# Nanobody designs against a C40 family peptidase

Target, a C40 family peptidase from Gammaproteobacteria: MRQLGVPYRYGGSNPNGFDCSGLVHYSYNKAGKSVPRTTGALWDDARPVAEANLRAGDLLFFRISGKMSHVGLYIGGGRFVHAPSSGKRVTVADLQSDFYSSALIRAGRPR

Starting nanobody, numbered sequentially along the chain: QVQLQESGGGLVQPGGSLRLSCAASGTTLGLILMGWYRQAPGKERELVASILGDDITNYAESVEGRFTISRDNVKNTLYLQMNSLKPEDTAMYYCRDDLTDSWGQGTQVTVSS

Here is the predicted structure of the unmutated complex.
Amino acid sequence: MRQLGVPYRYGGSNPNGFDCSGLVHYSYNKAGKSVPRTTGALWDDARPVAEANLRAGDLLFFRISGKMSHVGLYIGGGRFVHAPSSGKRVTVADLQSDFYSSALIRAGRPR
Amino acid sequence: QVQLQESGGGLVQPGGSLRLSCAASGTTLGLILMGWYRQAPGKERELVASILGDDITNYAESVEGRFTISRDNVKNTLYLQMNSLKPEDTAMYYCRDDLTDSWGQGTQVTVSS
């Protein structure tokens, strides 16, 4: 079941629909690693990673609408995959775009 | 779209080793979650091993300790090192990229006593 193009679904954590942290949770579970389900818990669990040390699999935490509320999965080459919001679908985005570069709070690596 | 091509299969005696390769080409936008699957005649396709990023790995219980999944990001190649092979490992082995749900055509591994 592909991840790209899967609709955003609040509370979703499988290929029928993902929210932002649900996509992360699913991807890590497929690789046999248990991580927290929610964005806030992921933020609390992950150790900070400097942007220069990003690796595929690292988490990117974003401030959206004034608070840390969004997480994406770094895939290398300055790109990440995420489930953006209701009405959108799982997609790849450019970390260096004006919107995401200014919204990024920090990167983290699940323990 | 990513294009996947497996190689390295063959005929081997029990206890032997093989190393499978999966070369990725086309749109290789960070092969983030990849895996090896196998299908024996008359059986359903099953996950053998998966890798997230460079080093977060998972294995089917039946192969743990004997098989190792790894990747080379410079060559965009996924590997499966198979040691201590058993007749029950006989199957067609497939490489998959989970993000795009892309599959290779498979490589046959036959372990015969």
């Amino acid at each position: 079941m592909r991840q790209l193009g899967v609709p955003y679904r609040y509370g979703g954590s499988n290929p029928n629909g993902f929210d932002c942290s649900g996509l992360v949770h699913y991807s890590y579970n497929k690789a046999g690693k248990s991580v927290p389900r929610t964005t806030g818990a992921l933020w609390d669990d992950a150790r900070p990673v400097a942007e220069a040390n990003l690796r595929a699999g690292d988490l990117l935490f974003f401030r959206i609408s004034g608070k840390m509320s969004h997480v994406g999965l770094y895939i290398g080459g300055g790109r990440f995959v995420h489930a953006p919001s209701s009405g959108k679908r799982v997609t790849v985005a450019d970390l260096q775009s004006d919107f995401y570069s200014s919204a990024l709070i920090r990167a983290g690596r699940p323990r | 779209q990513v294009q996947l091509q497996e190689s390295g299969g063959g005929l081997v005696q029990p206890g032997g080793s093989l190393r499978l390769s999966c070369a990725a080409s086309g749109t290789t936008l960070g092969l983030i979650l990849m895996g090896w699957y196998r299908q024996a005649p008359g059986k359903e396709r099953e996950l053998v091993a998966s890798i997230l990023g460079d080093d977060i790995t998972n294995y089917a219980e039946s192969v743990e300790g004997r098989f190792t999944i790894s990747r080379d990001n410079v060559k965009n190649t996924l590997y499966l090192q198979m040691n201590s092979l058993k007749p029950e490992d006989t199957a067609m082995y497939y490489c998959r990229d989970d993000l795009t749900d892309s599959w290779g055509q498979g490589t046959q591994v036959t372990v015969s006593s």

All structures and binding outcomes here are predictions from a modeled interface, not measurements.

## Leu99Phe

The Leu99Phe variant's predicted affinity for the target was about unchanged. In CDR3, both residues made backbone hydrogen bonds with target Gln3 and Leu4, while the ring traded packing on Leu4 for Leu23 and Val81. One hydrophobic contact apparently substituted for another, and the starting design remained the parent.

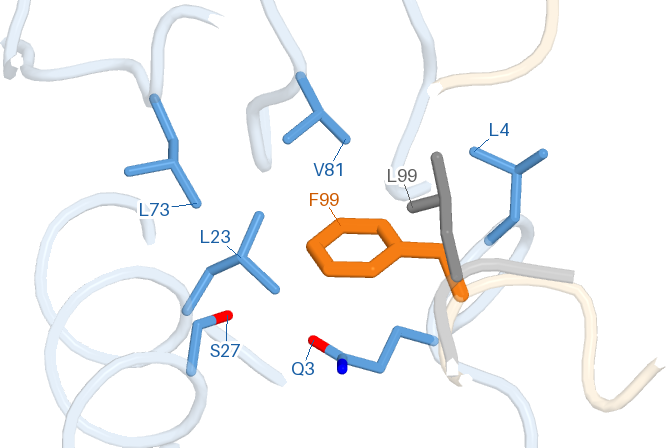
Leu99Phe near target Gln3, Leu4, Leu23 and Val81, with the old side chain gray, the new one orange and target residues blue. Here and below, any dashes link polar atoms that lie close in one sampled model; the discussion ignores those that don't recur across predictions.

## Ile32Phe

Ile32Phe seemed to enhance predicted affinity greatly. The CDR1 isoleucine had touched target Ala56 and Ile75; phenylalanine kept Ile75 and reached Gln3, Ser27, Leu73 and Val81. Binder Leu31 and Asp54 also gained backbone hydrogen bonds to the target. The larger ring probably filled this mostly hydrophobic patch better, and the design became the parent.

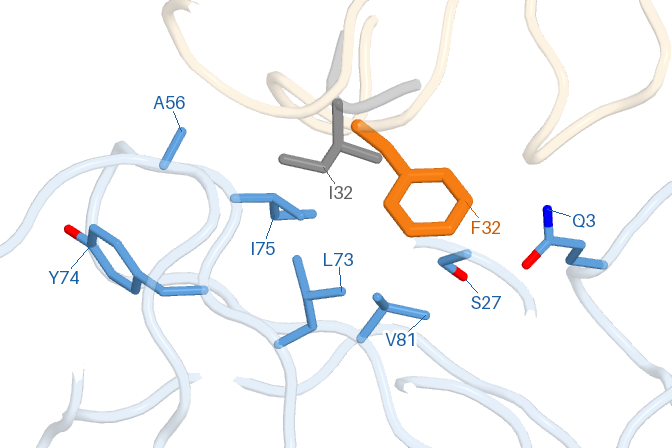
Ile32Phe among target Ser27, Leu73, Ile75 and Val81.

## Ile56Gln

The Ile56Gln variant's engagement with the target was predicted to fade sharply. In CDR2, isoleucine had rested against target Tyr28 and Lys33, and the variant could not be placed reliably. A polar amide may be a poor partner for an aromatic ring and lysine's aliphatic stem.

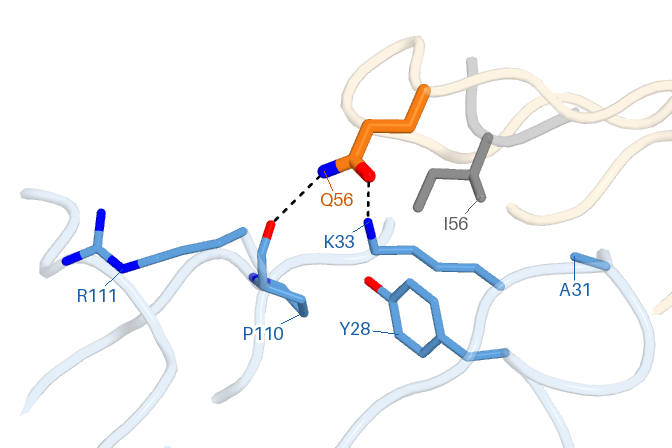
Ile56Gln beside target Tyr28 and Lys33.

## Leu33Ile

With Leu33Ile applied to the binder, computed binding went far down. The CDR1 leucine had contacted target Lys30 and Ala31, and no dependable pose emerged for the variant. Since the two residues are isomers, shape probably mattered here more than hydrophobicity.

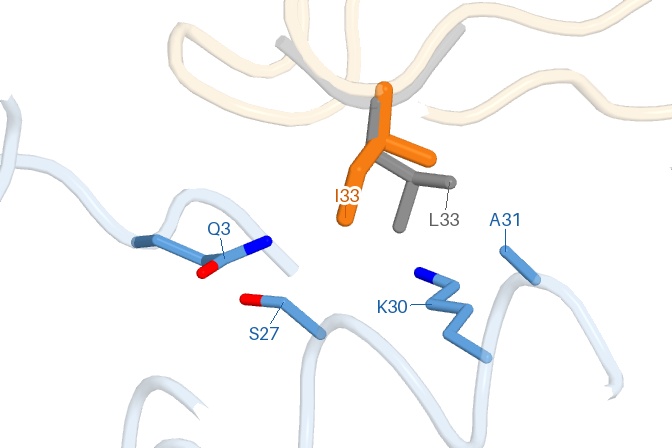
Leu33Ile beside target Ser27, Lys30 and Ala31.

## Leu31Ile+Leu99Phe

As a variant of the parent, Leu31Ile+Leu99Phe was a much weaker predicted binder. In CDR1, Leu31 had packed against target Ala56 and made a backbone hydrogen bond with Ile75, whereas isoleucine held no consistent contact. Binder Phe99 kept its backbone bonds to target Gln3 and Leu4. Because Leu99Phe alone had been neutral, albeit in an earlier parent, Leu31Ile was the likelier cause.

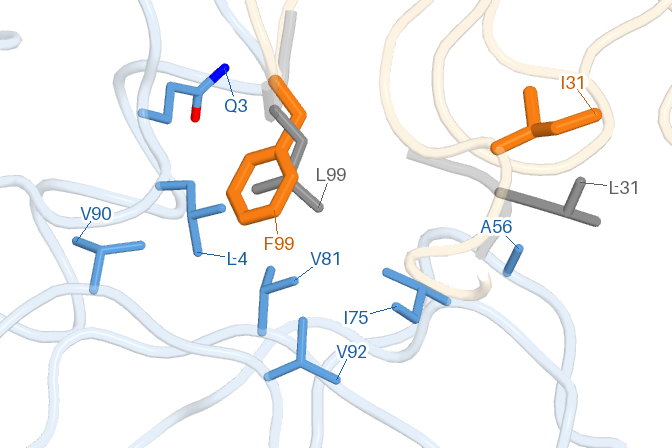
Leu31Ile+Leu99Phe with target Gln3, Leu4, Ala56 and Ile75.

## Leu99Glu+Asp101Asn

The Leu99Glu+Asp101Asn variant's modeled affinity decreased steeply. In CDR3, Leu99 had lain against target Gln3 and Leu4, and Asp101 against target Met1 and Arg2. The variant's placement was uncertain. Adding a charge beside a leucine or removing one near an arginine could each have hurt, but the mutations were not separated.

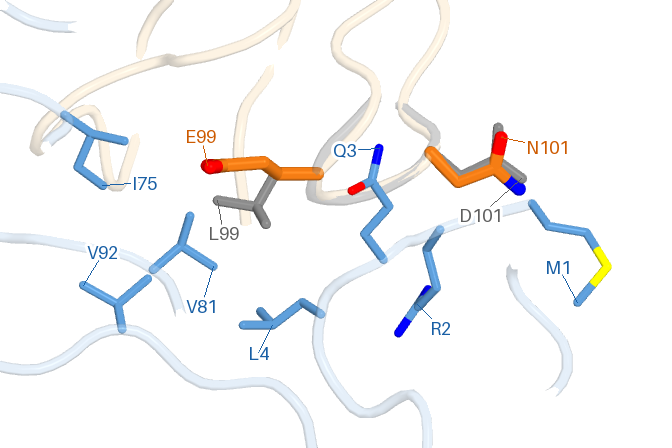
Leu99Glu+Asp101Asn laid onto the parent's pose, near target Met1, Arg2, Gln3 and Leu4.

## Phe32Ile+Asp54Gly

Phe32Ile+Asp54Gly seemed to diminish predicted affinity. Restoring isoleucine gave up target Gln3, Ser27 and Val81 while regaining Ala56. In CDR2, glycine lost the aspartate's salt bridge to target Arg55 and its backbone hydrogen bond with Ala56. The decline fitted the earlier benefit of the ring, though either mutation could have contributed.

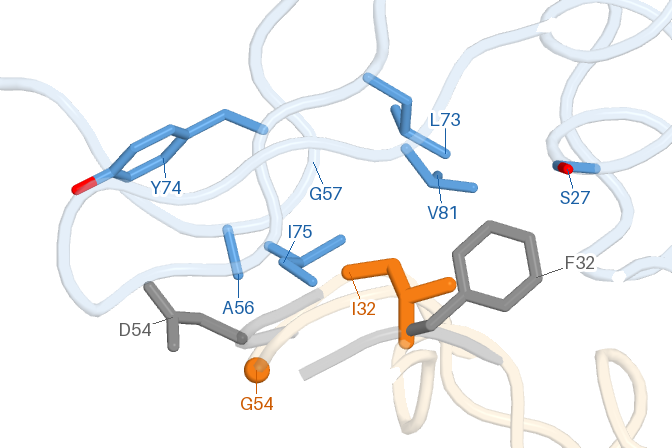
Phe32Ile+Asp54Gly with target Ser27, Ala56, Leu73 and Ile75.

## Ile56Trp+Thr100Ala

The Ile56Trp+Thr100Ala variant's engagement with the target was predicted to intensify. Tryptophan kept the packing against target Tyr28 and Lys33, hydrogen-bonded to Tyr28 and extended to Pro110. Position 100 in CDR3 only grazed the target before and after. The broad indole was the more plausible source of the gain, although neither mutation was tested alone. Both were carried into the new parent.

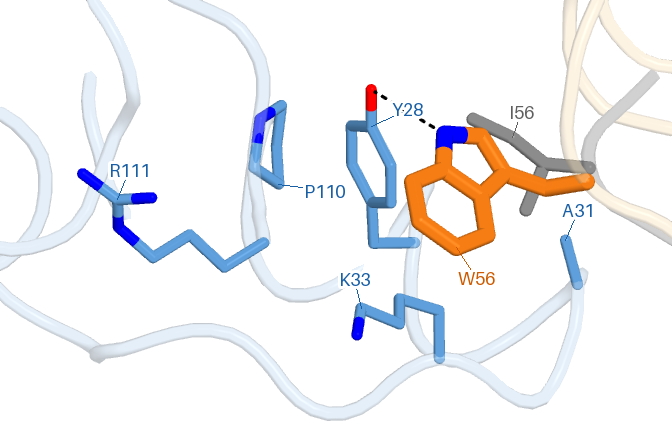
Ile56Trp among target Tyr28, Lys33 and Pro110.

## Leu52Asn

When Leu52Asn was applied, expected binding dropped a long way. The CDR2 leucine had covered Ser27, Tyr28 and Ala31 on a target helix, and the variant found no convincing pose. Asparagine is similar in size but polar, suggesting that this helix face needed a hydrophobic partner.

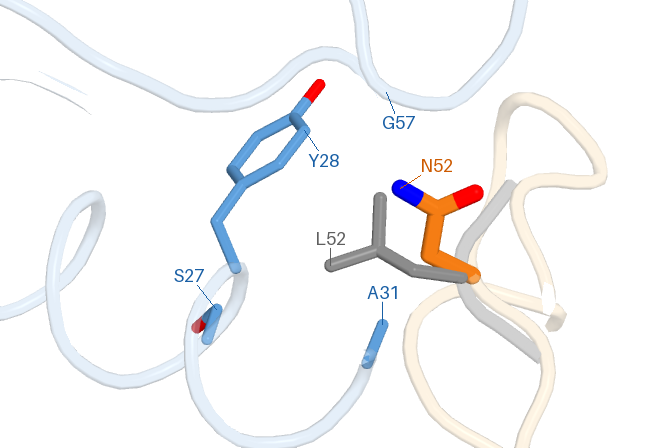
Leu52Asn laid onto the parent's pose, beside target Ser27, Tyr28 and Ala31.

## Thr28Ser+Asn58Ile

Relative to the parent, Thr28Ser+Asn58Ile was a far weaker binder in the model. In CDR1, threonine had only brushed target Arg79, and serine made no lasting contact. In CDR2, isoleucine met target Ala31 and Gly32 just as asparagine had. The pose shifted, however, and binder Asp54 and Trp56 lost packing on target Arg55 and Pro110, respectively. The local contacts did not explain the shift.

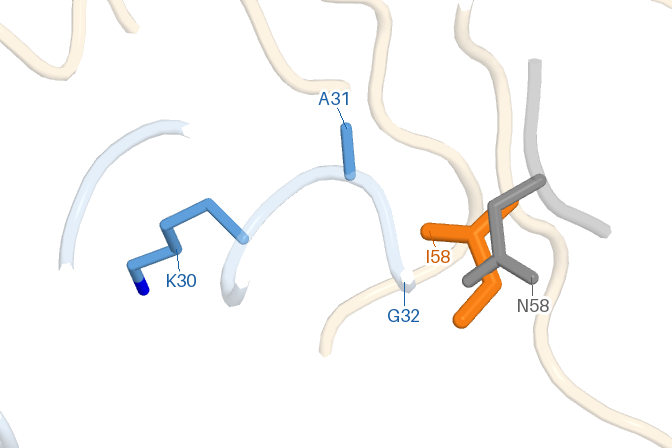
Asn58Ile beside target Lys30, Ala31 and Gly32.

## Phe32Tyr

The Phe32Tyr variant's computed affinity decreased greatly. Tyrosine kept target Leu73 and Ile75 and gained hydrogen bonds to Gln3 and Ser27, but left Ala56 and Gly57. Binder Leu33 also lost target Ser27, and binder Asp54 lost a hydrogen bond to target Ala56. The new bonds may not have repaid the cost of burying a hydroxyl and disturbing its neighbors.

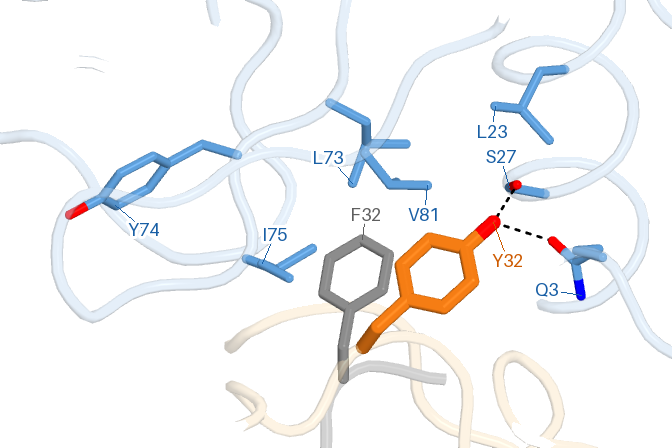
Phe32Tyr among target Gln3, Ser27, Leu73 and Ile75.

## Trp56Gln

Trp56Gln appeared to diminish modeled affinity severely. It removed the indole that had contacted target Tyr28, Lys33 and Pro110, leaving no trustworthy pose. Glutamine had now fared badly in place of both isoleucine and tryptophan, implying that hydrogen-bonding ability could not replace nonpolar surface here.

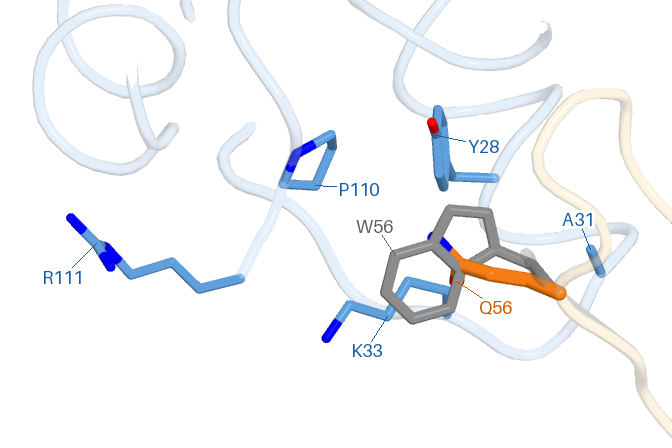
Trp56Gln laid onto the parent's pose, near target Tyr28, Lys33 and Pro110.

## Asp98Leu

The Asp98Leu variant's predicted engagement with the target intensified. The CDR3 aspartate had formed a salt bridge with target Lys30 and a hydrogen bond to Gln3. Leucine instead packed against Lys30 and made a backbone hydrogen bond to target Tyr26. Binder Thr28 gained target Arg2, Leu4 and Val92, while binder Trp56 lost target Pro110.

Salt bridges often contribute little once the cost of shedding water is paid, so nonpolar packing and the wider rearrangement may have been worth more. This design became the parent.

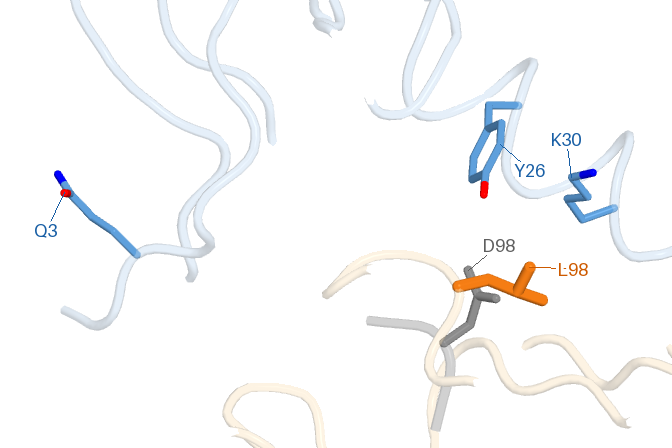
Asp98Leu with target Gln3, Tyr26 and Lys30.

## Gly53Asn

With Gly53Asn in the binder, predicted binding went down sharply. The CDR2 glycine had only skimmed target Ala56 and Gly57, yet the variant could not be positioned with confidence. Lost contacts did not account for this; the loop may have needed glycine's small size or backbone freedom.

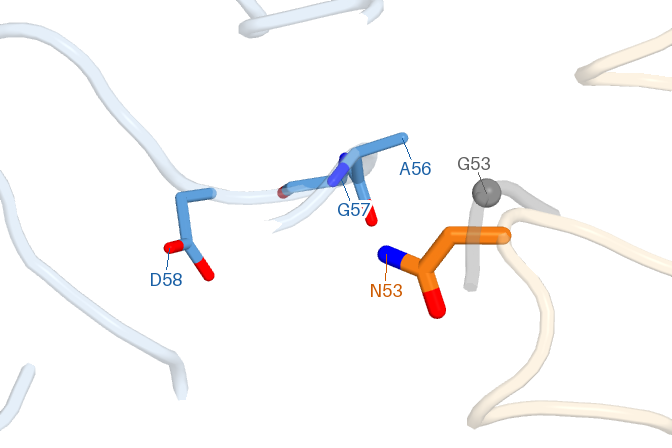
Gly53Asn laid onto the parent's pose, beside target Ala56 and Gly57.

## Asp54Glu+Leu99Ala

Compared with the parent, Asp54Glu+Leu99Ala was predicted to be a much weaker binder. Glutamate preserved the contacts with target Arg55 and Ala56 and added a salt bridge to Arg55. Binder Leu99, which in this parent sat against target Phe18, Leu23 and Tyr26, gave way to an alanine touching only target Met1, and the pose moved. Leaving that hydrophobic cluster was the likelier cause, though it was not isolated.

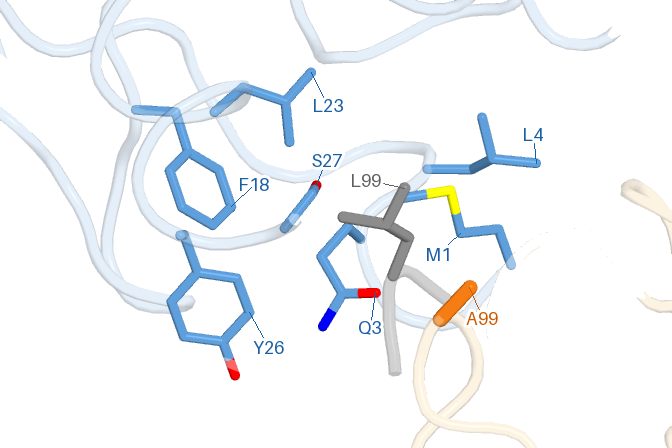
Leu99Ala with target Met1, Phe18, Leu23 and Tyr26.

## Thr28Met+Gly53Gln

The Thr28Met+Gly53Gln variant's expected affinity decreased greatly. Threonine had packed against target Arg2, Leu4 and Val92, and glycine had sat lightly by Ala56 and Gly57. No reliable pose remained. The result echoed Gly53Asn, so methionine's own effect could not be judged.

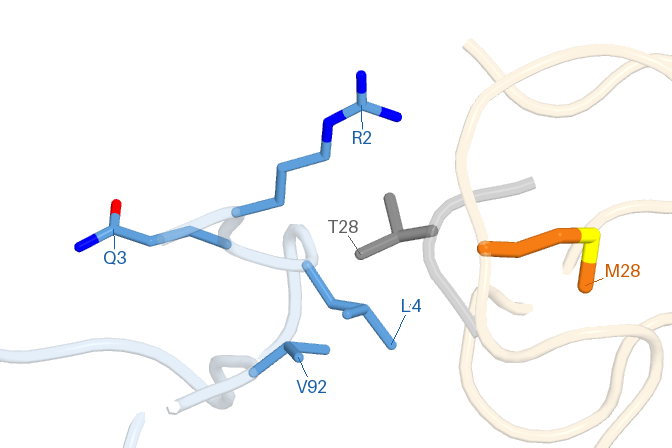
Thr28Met laid onto the parent's pose, near target Arg2, Leu4 and Val92.

## Leu33Tyr

Leu33Tyr seemed to reduce computed affinity drastically. Leucine had fitted against Tyr26 and Ser27 on the target helix, and the variant had no well-defined placement. The phenol was perhaps too bulky, which, together with Leu33Ile, suggested a site with strict shape requirements.

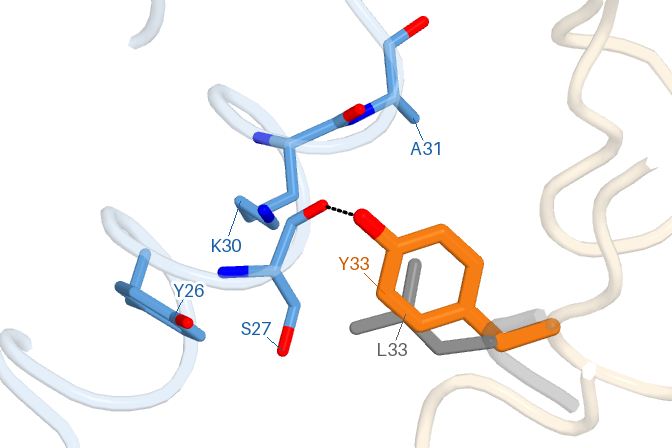
Leu33Tyr beside target Tyr26, Ser27 and Lys30.

## Leu33Phe+Leu52Ile

The Leu33Phe+Leu52Ile variant's modeled engagement with the target faded steeply. Phenylalanine left target Tyr26 and reached Tyr28, Gly57 and Leu73, while isoleucine kept target Tyr28 and Ala31 but lost Ser27. The pose shifted, and binder Thr28 lost target Arg2, Leu4 and Val92. Either change of shape may have displaced the nanobody, and the parent was retained.

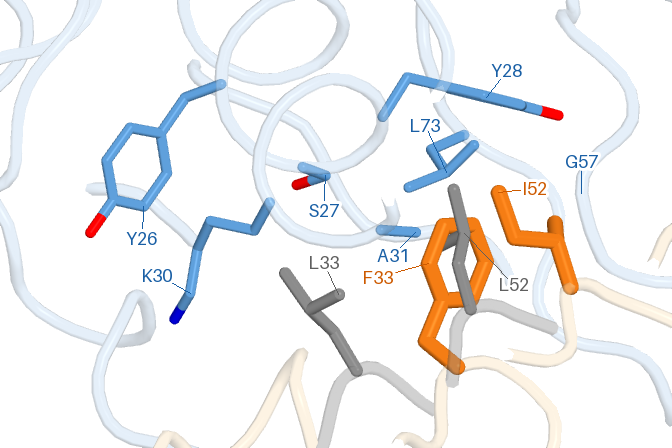
Leu33Phe+Leu52Ile with target Tyr26, Ser27, Tyr28 and Ala31.

## Ile32Phe+Ile56Trp+Asp98Leu+Thr100Ala

The best design carried these four mutations. It had a confidently modeled interface and was predicted to bind far better than the starting nanobody.

Final sequence: QVQLQESGGGLVQPGGSLRLSCAASGTTLGLFLMGWYRQAPGKERELVASILGDDWTNYAESVEGRFTISRDNVKNTLYLQMNSLKPEDTAMYYCRDLLADSWGQGTQVTVSS

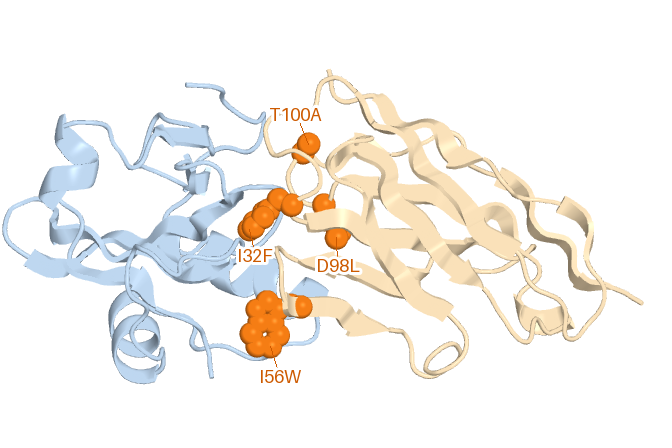
The final complex, with the target pale blue, the binder pale orange and the side chains that differ from the start as orange spheres.

## What the predictions favored

The predictions favored well-fitted hydrophobic side chains on all three binder loops. Phenylalanine suited position 32, against target Ala56, Gly57, Leu73 and Ile75. Tryptophan at 56, introduced together with Ala100, covered target Tyr28 and Lys33, and leucine at 98 outperformed a salt-bridging aspartate beside target Lys30. Leucines at 33 and 52 held the target helix, and leucine at 99 met target Phe18, Leu23 and Tyr26. Around these, binder Thr28 and Leu29 packed against target Leu4, while binder Asp54 and Asp55 supplied polar contacts with target Ala56 and Arg55.

In the binder, the predictions disfavored polar amides at 52 and 56, a ring hydroxyl at 32, and beta-branched or aromatic residues at 33. Both designs that replaced Gly53 fared badly, as did those with a small or charged residue at 99, although the latter were tested only in pairs. Extra hydrogen bonds or salt bridges did not improve predicted binding when the surrounding packing was disrupted.